Computed edits to an antibody Fv against a HicB-like antitoxin

The target was a HicB-like antitoxin domain-containing protein from Cyanophyceae.

Target sequence: MKWRVILEPDPETSEWAIWCPELPGCTSAGVTQEEALNNIREAIKLYLQPDTIQLLPGAVIREVMLG

Starting Fv, with heavy (H:) and light (L:) chains each numbered sequentially: VH: QVQLQESGPGLVKPSETLSLTCTVSGGSININTVRWGWIRQPPGKGLEWIGSISYKGRPVYNPSLKSRVTISVDTSKNQFSLKMNSMTAADTAVYYCARYEMLFRGDPGDPFSYAIDYWGQGTLVTVSS VL: QSALTQPPSVSGAPGQRVAISCTGSSANIVFVGGVHWYQQLPRTAPKLLIYGNSNRASGVPDRFSGSQSGTSASLVITGLQPEDEADYFCQSYDSSLKAKVFGTGTKVTVL

In silico complex, binder last:
């Protein structure tokens, strides 16, 4: 699965900011573009980890396939 | 919640070196989207940026102070520090440690911003003989 | 001599609108990272209010707003309340000085 990311240079530090527009709040950084790309991979993995879900009585979890 | 606390001497003699430590609690200093920095405020006056450092120890300094300032990070103690050589009476100020957070700037594709989202309480440093 | 100039003071009655200007140059106000605003209550550390020209920090009421046009930035407080009495500082990066710079500060007095 591919995720789009945006790399922006920081003119103050010469470091790179990186963020995933489809995953709000999923951001990272690196000294180089390559480091930022490696770091955002880990941030995306963490962002997508399942949370514990508290269900009200009678609620159920199901899964659906897209496409 | 992240908290920052300055520690160090409140009195420094002229020509000596100031050494301050900032202890980070409620979160790790090892965050690649933040920088850790120092700002000072002379009594009754405005704010002056001293510099910042990344979790990997890469500093950026105010050029007006760079010749006598060193900022360092100790990830094992969750701390970062300031050393400022050759102190004079003009360096009397409240010194704040700070966290610069990378903040989303609105629409996708907009430039990012680093702003100071956490400040320490500040510690007064007086330079007096 | 700060690169960012603010009026020393502004005042207003409760419920009124006050505006604080932050005047600079093309080297700082138009910096791509934007202008940030901090509130400093008496004898306390500053607190982030607005970042990137117009974005409110978490927990900041919507009566605080920011904008930037040309070589000036502005902080506006509507519905002024007694707890808004504080010093307010703008902050940007100055590409000529290669440093983060703070404005001269504005004391807001609530009458």

All structures and binding effects were computed rather than measured, and could be mistaken.

The first mutant, H:R35H + L:K100R, altered CDR-H1 and CDR-L3 of a starting design that could not be placed reliably on the target. Under these edits, binding was predicted to be worse. The mutant also lacked a dependable pose, so no contacts explained the decline.

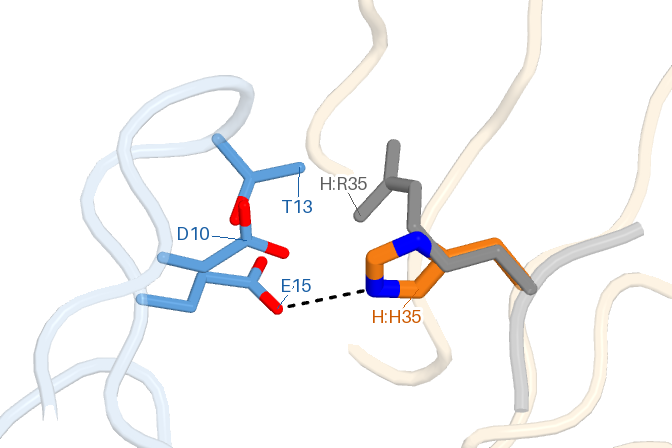
H:R35H near target Asp10, Thr13 and Glu15, with the old side chain gray, the new one orange and target residues blue. Here and below, any dashes link polar atoms that lie close in one sampled model; the description keeps to bonds found in a majority of the models.

H:Y100L + H:P108R + L:V32K changed two CDR-H3 residues and one in CDR-L1, none with defined contacts. Predicted affinity went up, and this mutant became the parent sequence. L:Lys32 formed a salt bridge with target Glu8, H:Arg108 made a backbone hydrogen bond to target Trp19, and H:Leu100 had no consistent partner. Added positive charge plausibly suited the acidic target, although no edit was isolated.

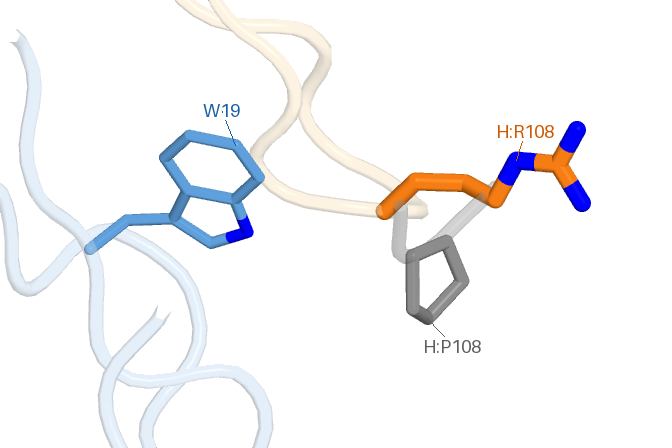
H:P108R beside target Trp19.

H:F104Y + H:G109L + H:Y114S lay within CDR-H3, where H:Phe104 had rested against target Trp19 and Thr27, H:Gly109 had grazed Trp19, and H:Tyr114 had contacted Thr13. If these edits were made, modelled binding was likely to be far poorer. The pose became uncertain, and any of the three could have been responsible.

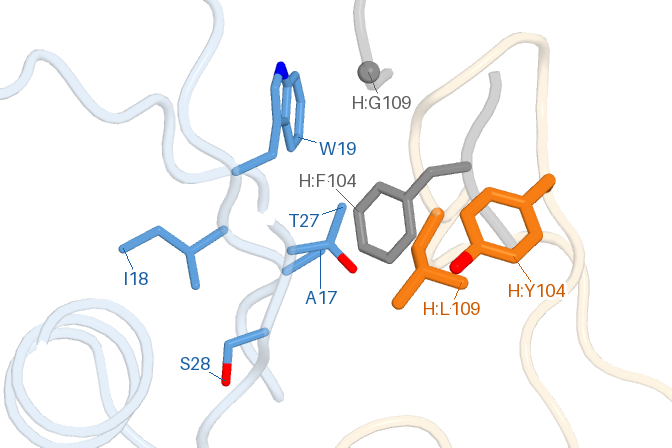
H:F104Y + H:G109L with target Ala17, Ile18, Trp19, Thr27 and Ser28.

L:K100E reversed the charge of a CDR-L3 lysine that had lain against target Glu12 and formed a salt bridge with it. Under this edit, predicted binding was worse. No reliable pose remained, probably because an attraction had been replaced by repulsion between two carboxylates.

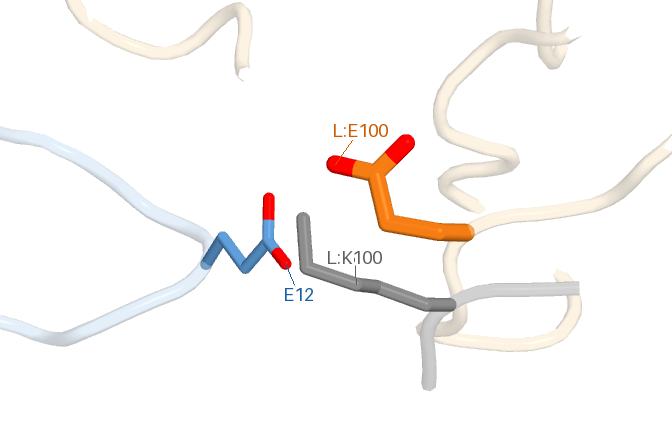
L:K100E beside target Glu12.

L:Y93F + L:K100N changed two CDR-L3 residues that had contacted target Glu12. Computed affinity fell sharply, and the complex was no longer well defined. Asparagine could not supply the lysine's charge, a likely cause, although the missing tyrosine hydroxyl may have contributed.

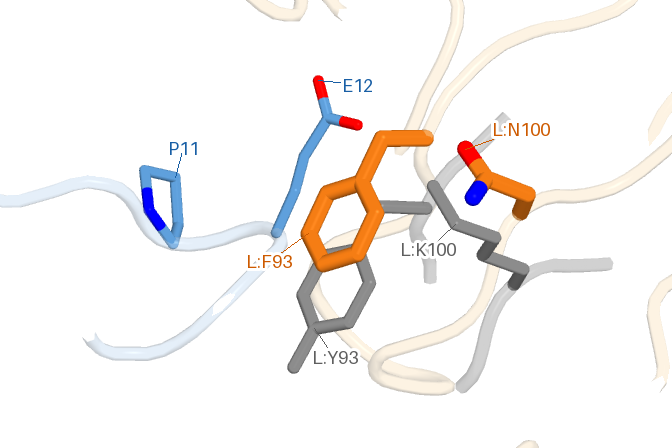
L:Y93F + L:K100N near target Pro11 and Glu12.

H:Y114S alone removed the CDR-H3 ring that had rested on target Thr13. With this edit, binding was expected to be far poorer. The Fv had no settled position, suggesting that serine was too short to support this part of the interface. This edit could by itself have accounted for the decline of the earlier triple mutant containing it.

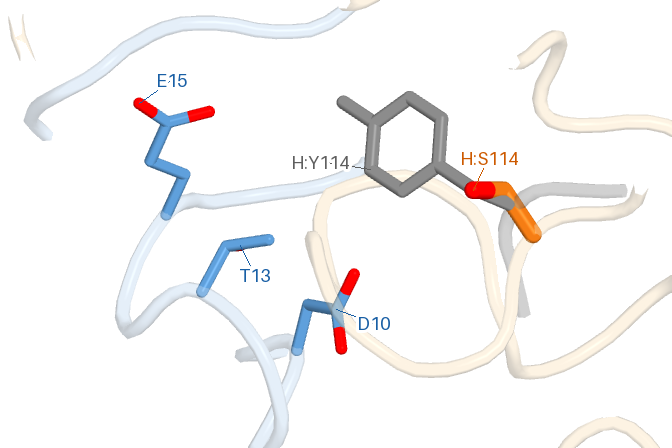
H:Y114S laid onto the parent's pose, with target Asp10, Thr13 and Glu15.

H:S113R enlarged a CDR-H3 serine that had only brushed target Glu12. Under this edit, binding was predicted to be worse. The arginine formed salt bridges with target Glu8 and Asp10, and H:Phe104 reached Gly25. However, H:Arg58 lost its hydrogen bond to the target's Thr13 backbone, and H:Pro111 left Glu8 and Ala17. Accommodating the long side chain apparently cost more than the new charge pairs returned.

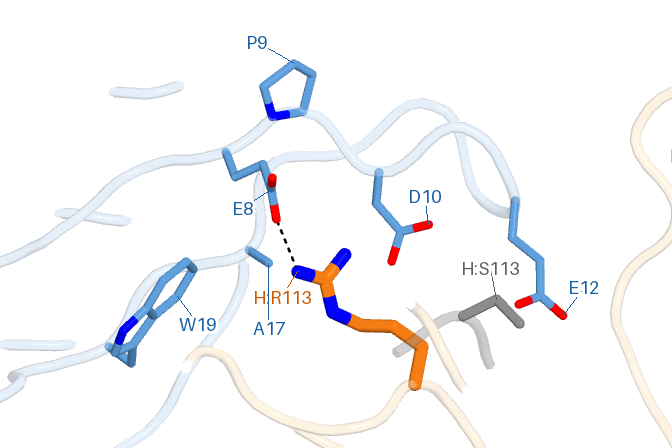
H:S113R among target Glu8, Pro9, Asp10, Glu12, Ala17 and Trp19.

H:S54V replaced a CDR-H2 serine in marginal contact with target Glu15. Predicted affinity dropped steeply, and no trustworthy pose was found. So light a contact did not explain the effect, though a branched, nonpolar group may have fitted poorly beside the carboxylate.

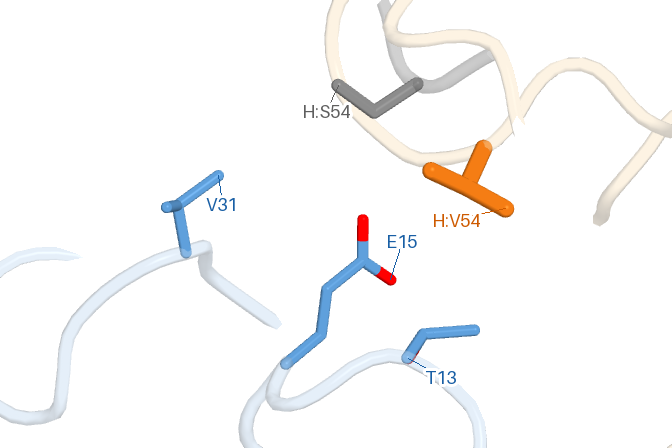
H:S54V near target Thr13, Glu15 and Val31.

H:N32V + H:S54L + H:Y114E altered the same serine, the tyrosine on target Thr13, and a CDR-H1 asparagine that had hydrogen-bonded to target Ser28 and touched Asn39. If all three were made, computed binding was likely to be far poorer. Placement was again unreliable. Lost hydrogen bonding, bulk at H:54 and negative charge near target acids were all possible causes.

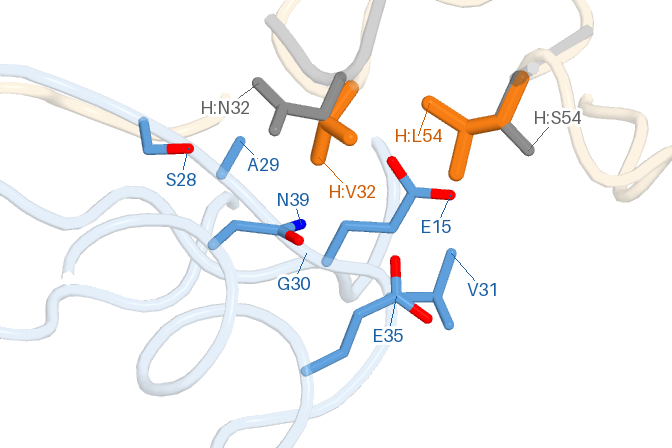
H:N32V + H:S54L laid onto the parent's pose, with target Glu15, Ser28 to Val31, Glu35 and Asn39.

H:M102R + H:R108Y + L:K100H replaced the CDR-H3 methionine against target Ala17, the arginine with a backbone bond to Trp19, and the lysine paired with Glu12. Under these edits, modelled binding was far worse, without a clear pose. Histidine, being mostly neutral, probably could not sustain the salt bridge, but the effects were not separable.

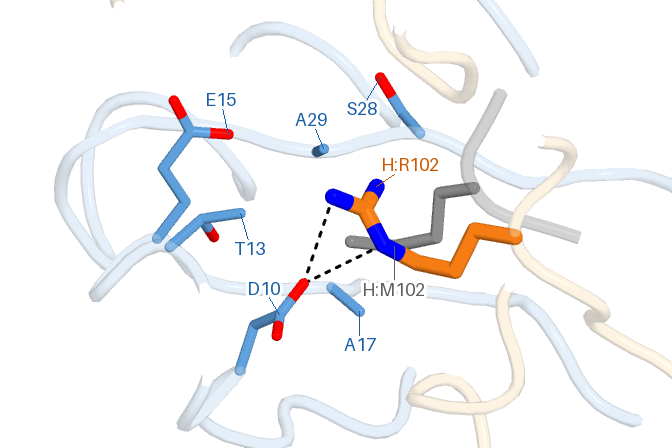
H:M102R with target Asp10, Thr13, Glu15, Ala17, Ser28 and Ala29.

H:D110G removed a CDR-H3 aspartate side chain that had lain against target Trp19. Predicted affinity rose, and the edit entered the parent sequence. Glycine scarcely reached Trp19, and H:Pro111 lost target Glu8, but H:Thr33 gained contact with Thr27, H:Arg108 met Pro21, and H:Ser113 hydrogen-bonded to Glu12. Greater flexibility and one fewer negative charge may have let the loop settle against the acidic surface.

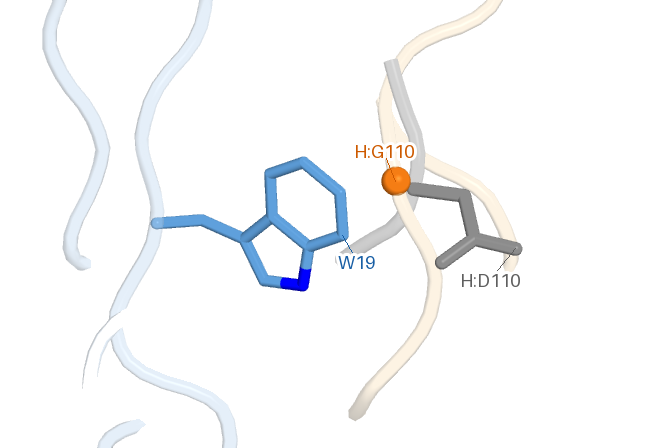
H:D110G beside target Trp19.

H:K56Y replaced the CDR-H2 lysine that had formed a salt bridge with target Glu35. With this edit, binding was expected to be poorer. Tyrosine hydrogen-bonded to target Glu15 instead, which apparently did not compensate for the lost charge pair.

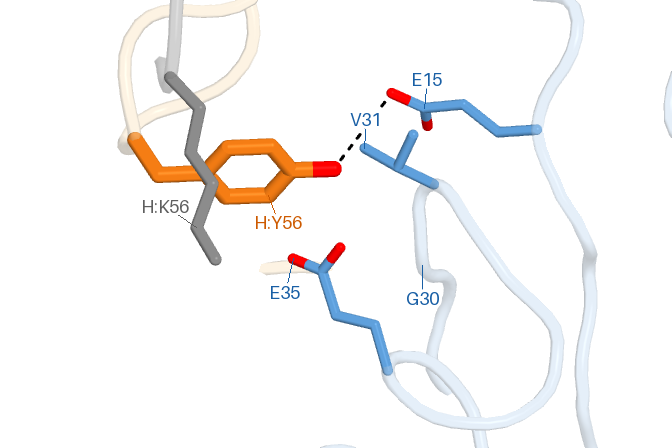
H:K56Y with target Glu15, Gly30, Val31 and Glu35.

H:F104V + H:D107S + H:Y114Q changed the CDR-H3 phenylalanine on target Trp19 and Thr27, an aspartate skimming Pro21 and Pro24, and the tyrosine on Thr13. Under these edits, predicted binding was worse. H:Ser107 kept the faint proline contacts, while H:Val104 only grazed target Thr27 and H:Gln114 only grazed Glu12. Reduced packing was a plausible cause, shared uncertainly between the two lost rings.

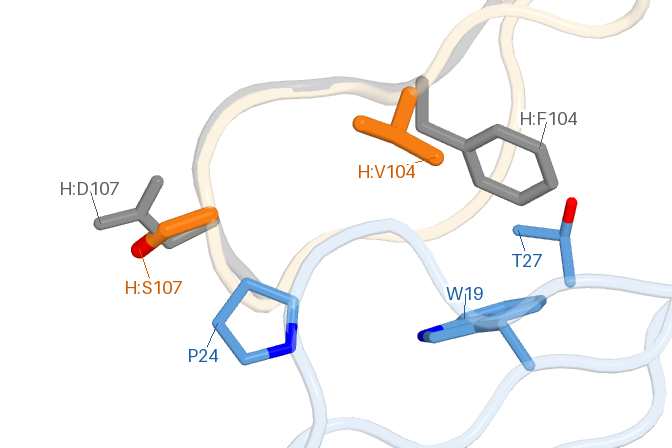
H:F104V + H:D107S near target Trp19, Pro24 and Thr27.

H:K56R + H:F104S altered the lysine paired with target Glu35 and the same phenylalanine. Computed affinity stayed about level, and the parent sequence was retained. H:Arg56 preserved the salt bridge, whereas H:Ser104 just reached target Gly25. H:Pro111 gained target Thr27, and H:Asn32 traded its Ser28 hydrogen bond for contact with Asn39. The ring thus seemed dispensable here, perhaps offset by the arginine or by repacking.

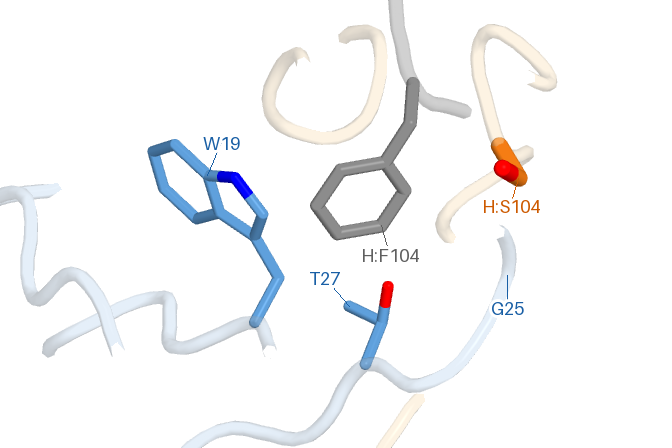
H:F104S with target Trp19, Gly25 and Thr27.

H:M102Y + H:Y114R replaced the CDR-H3 residues resting on target Ala17 and Thr13, respectively. If both were made, modelled binding was likely to be far better, and this mutant became the parent sequence. H:Tyr102 kept the Ala17 contact while lying against target Asp10 and hydrogen-bonding to it. H:Arg114 formed salt bridges with Asp10 and Glu15. H:Arg58 gave up its own bridge to Glu15, and H:Asn32 gained target Asn39. A hydroxyl and a guanidinium group appeared well matched to these neighbouring carboxylates.

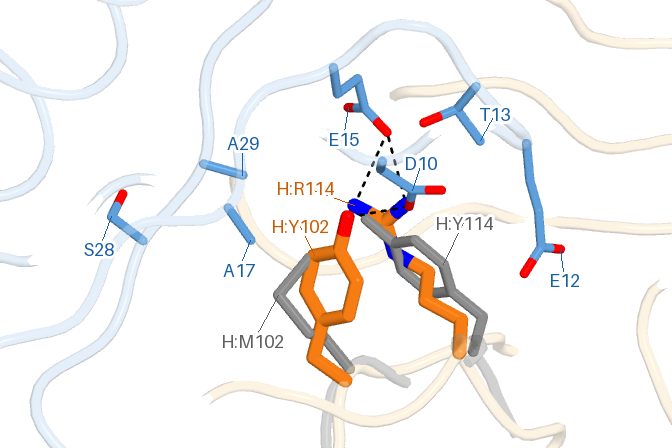
H:M102Y + H:Y114R with target Asp10, Glu12, Thr13, Glu15, Ala17, Ser28 and Ala29.

H:N32D + H:R35I + L:Y93F changed the asparagine at target Ser28 and Asn39, a CDR-H1 arginine that had touched Thr13 and paired with Glu15, and the tyrosine on Glu12. Under these edits, binding was predicted to be worse. H:Asp32 kept only Asn39, H:Ile35 brushed Thr13, and L:Phe93 contacted Pro11 and Glu12. H:Arg58 regained Glu15, but H:Tyr102 lost its packing against Asp10, and H:Phe104 moved from Trp19 and Thr27 to Pro24 and Gly25. Lost polar bonds and a more negative binder probably contributed.

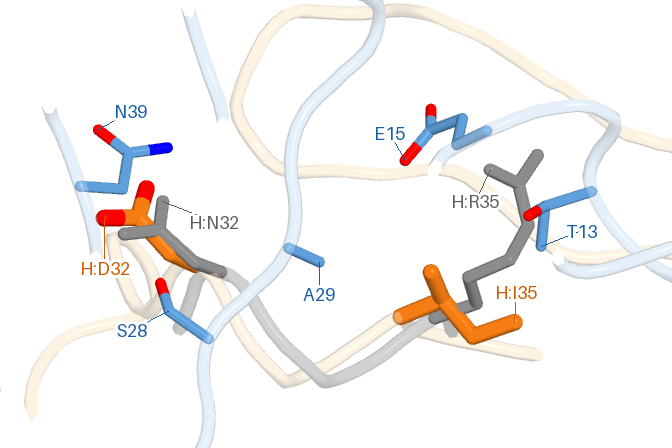
H:N32D + H:R35I near target Thr13, Glu15, Ser28, Ala29 and Asn39.

H:R114Y restored tyrosine in place of the arginine bridging target Asp10 and Glu15. Predicted affinity fell sharply. The ring returned to target Thr13 and L:Lys100 gained packing against Glu12, but both bridges disappeared, as did H:Ser113's hydrogen bond to Glu12 and the packing of H:Thr33 on Thr27 and H:Tyr102 on Asp10. This reversion indicated that H:Arg114 was essential to the preceding gain.

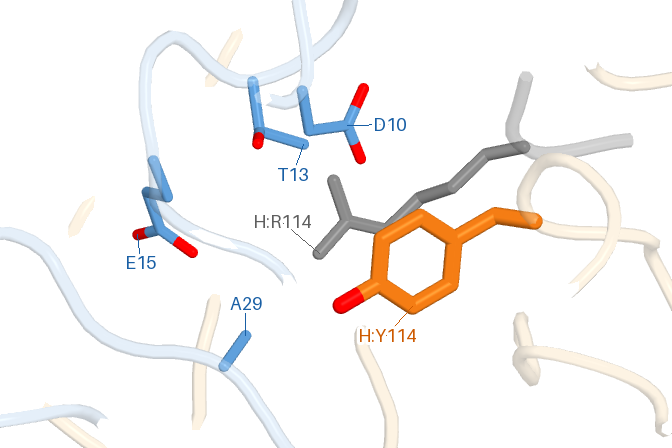
H:R114Y with target Asp10, Thr13, Glu15 and Ala29.

H:G110I + L:F31R replaced the glycine near target Trp19 and a CDR-L1 phenylalanine that had lain against Pro11. With these edits, binding was expected to be poorer. H:Ile110 contacted target Glu8, L:Arg31 found no stable partner, and H:Asn32 lost its bond to Ser28. A stiffer loop or the loss of ring-to-proline packing could have been responsible.

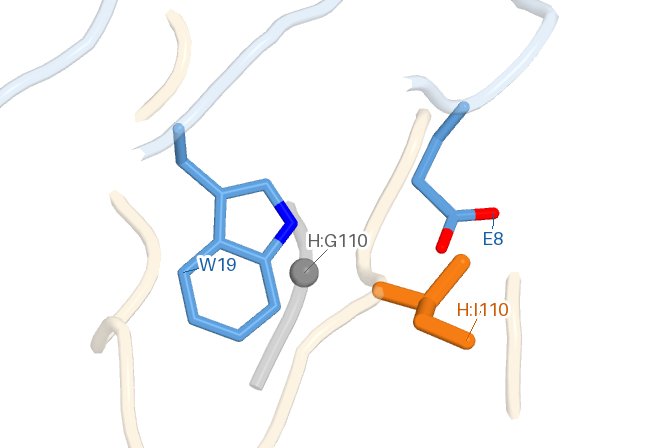
H:G110I near target Glu8 and Trp19.

The best design carried H:Y100L + H:M102Y + H:P108R + H:D110G + H:Y114R + L:V32K. It had a confidently modelled interface and was predicted to bind far better than the starting Fv.

Final sequence: VH: QVQLQESGPGLVKPSETLSLTCTVSGGSININTVRWGWIRQPPGKGLEWIGSISYKGRPVYNPSLKSRVTISVDTSKNQFSLKMNSMTAADTAVYYCARLEYLFRGDRGGPFSRAIDYWGQGTLVTVSS VL: QSALTQPPSVSGAPGQRVAISCTGSSANIVFKGGVHWYQQLPRTAPKLLIYGNSNRASGVPDRFSGSQSGTSASLVITGLQPEDEADYFCQSYDSSLKAKVFGTGTKVTVL

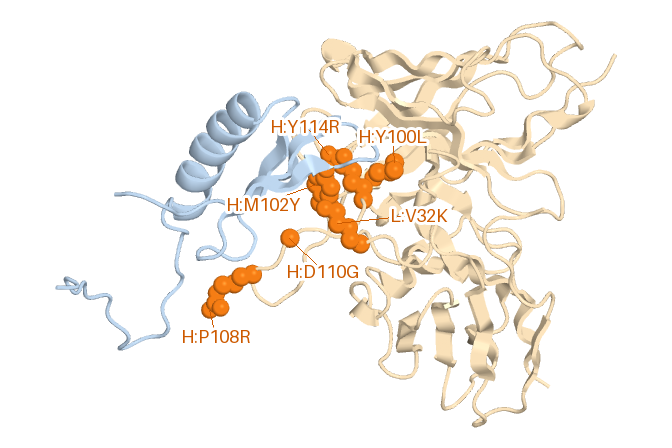
The final complex, with the target pale blue, the binder pale orange and side chains differing from the start as orange spheres.

Overall, the predictions favored positive side chains placed at the target's acids: H:Arg114 at Asp10 and Glu15, H:Arg35 at Glu15, L:Lys100 at Glu12, L:Lys32 at Glu8, and lysine or possibly arginine at H:56 for Glu35. Single edits supported H:114, L:100 and H:56 most directly. Around these, the preferred design used H:Tyr102 to span target Asp10 and Ala17, L:Phe31 and L:Tyr93 to cover Pro11 and Glu12, and H:Asn32 to meet Ser28 and Asn39. CDR-H3 engaged target Trp19 through backbone bonds from H:Arg108 and H:Gly109 and packing by H:Pro111 and the seemingly replaceable H:Phe104.

The predictions also favored glycine at H:110 and small, polar serines at H:54 and H:113. They disfavored removing or reversing the paired charges, shortening H:114, and adding an arginine where it displaced neighbouring contacts, even when it formed salt bridges of its own.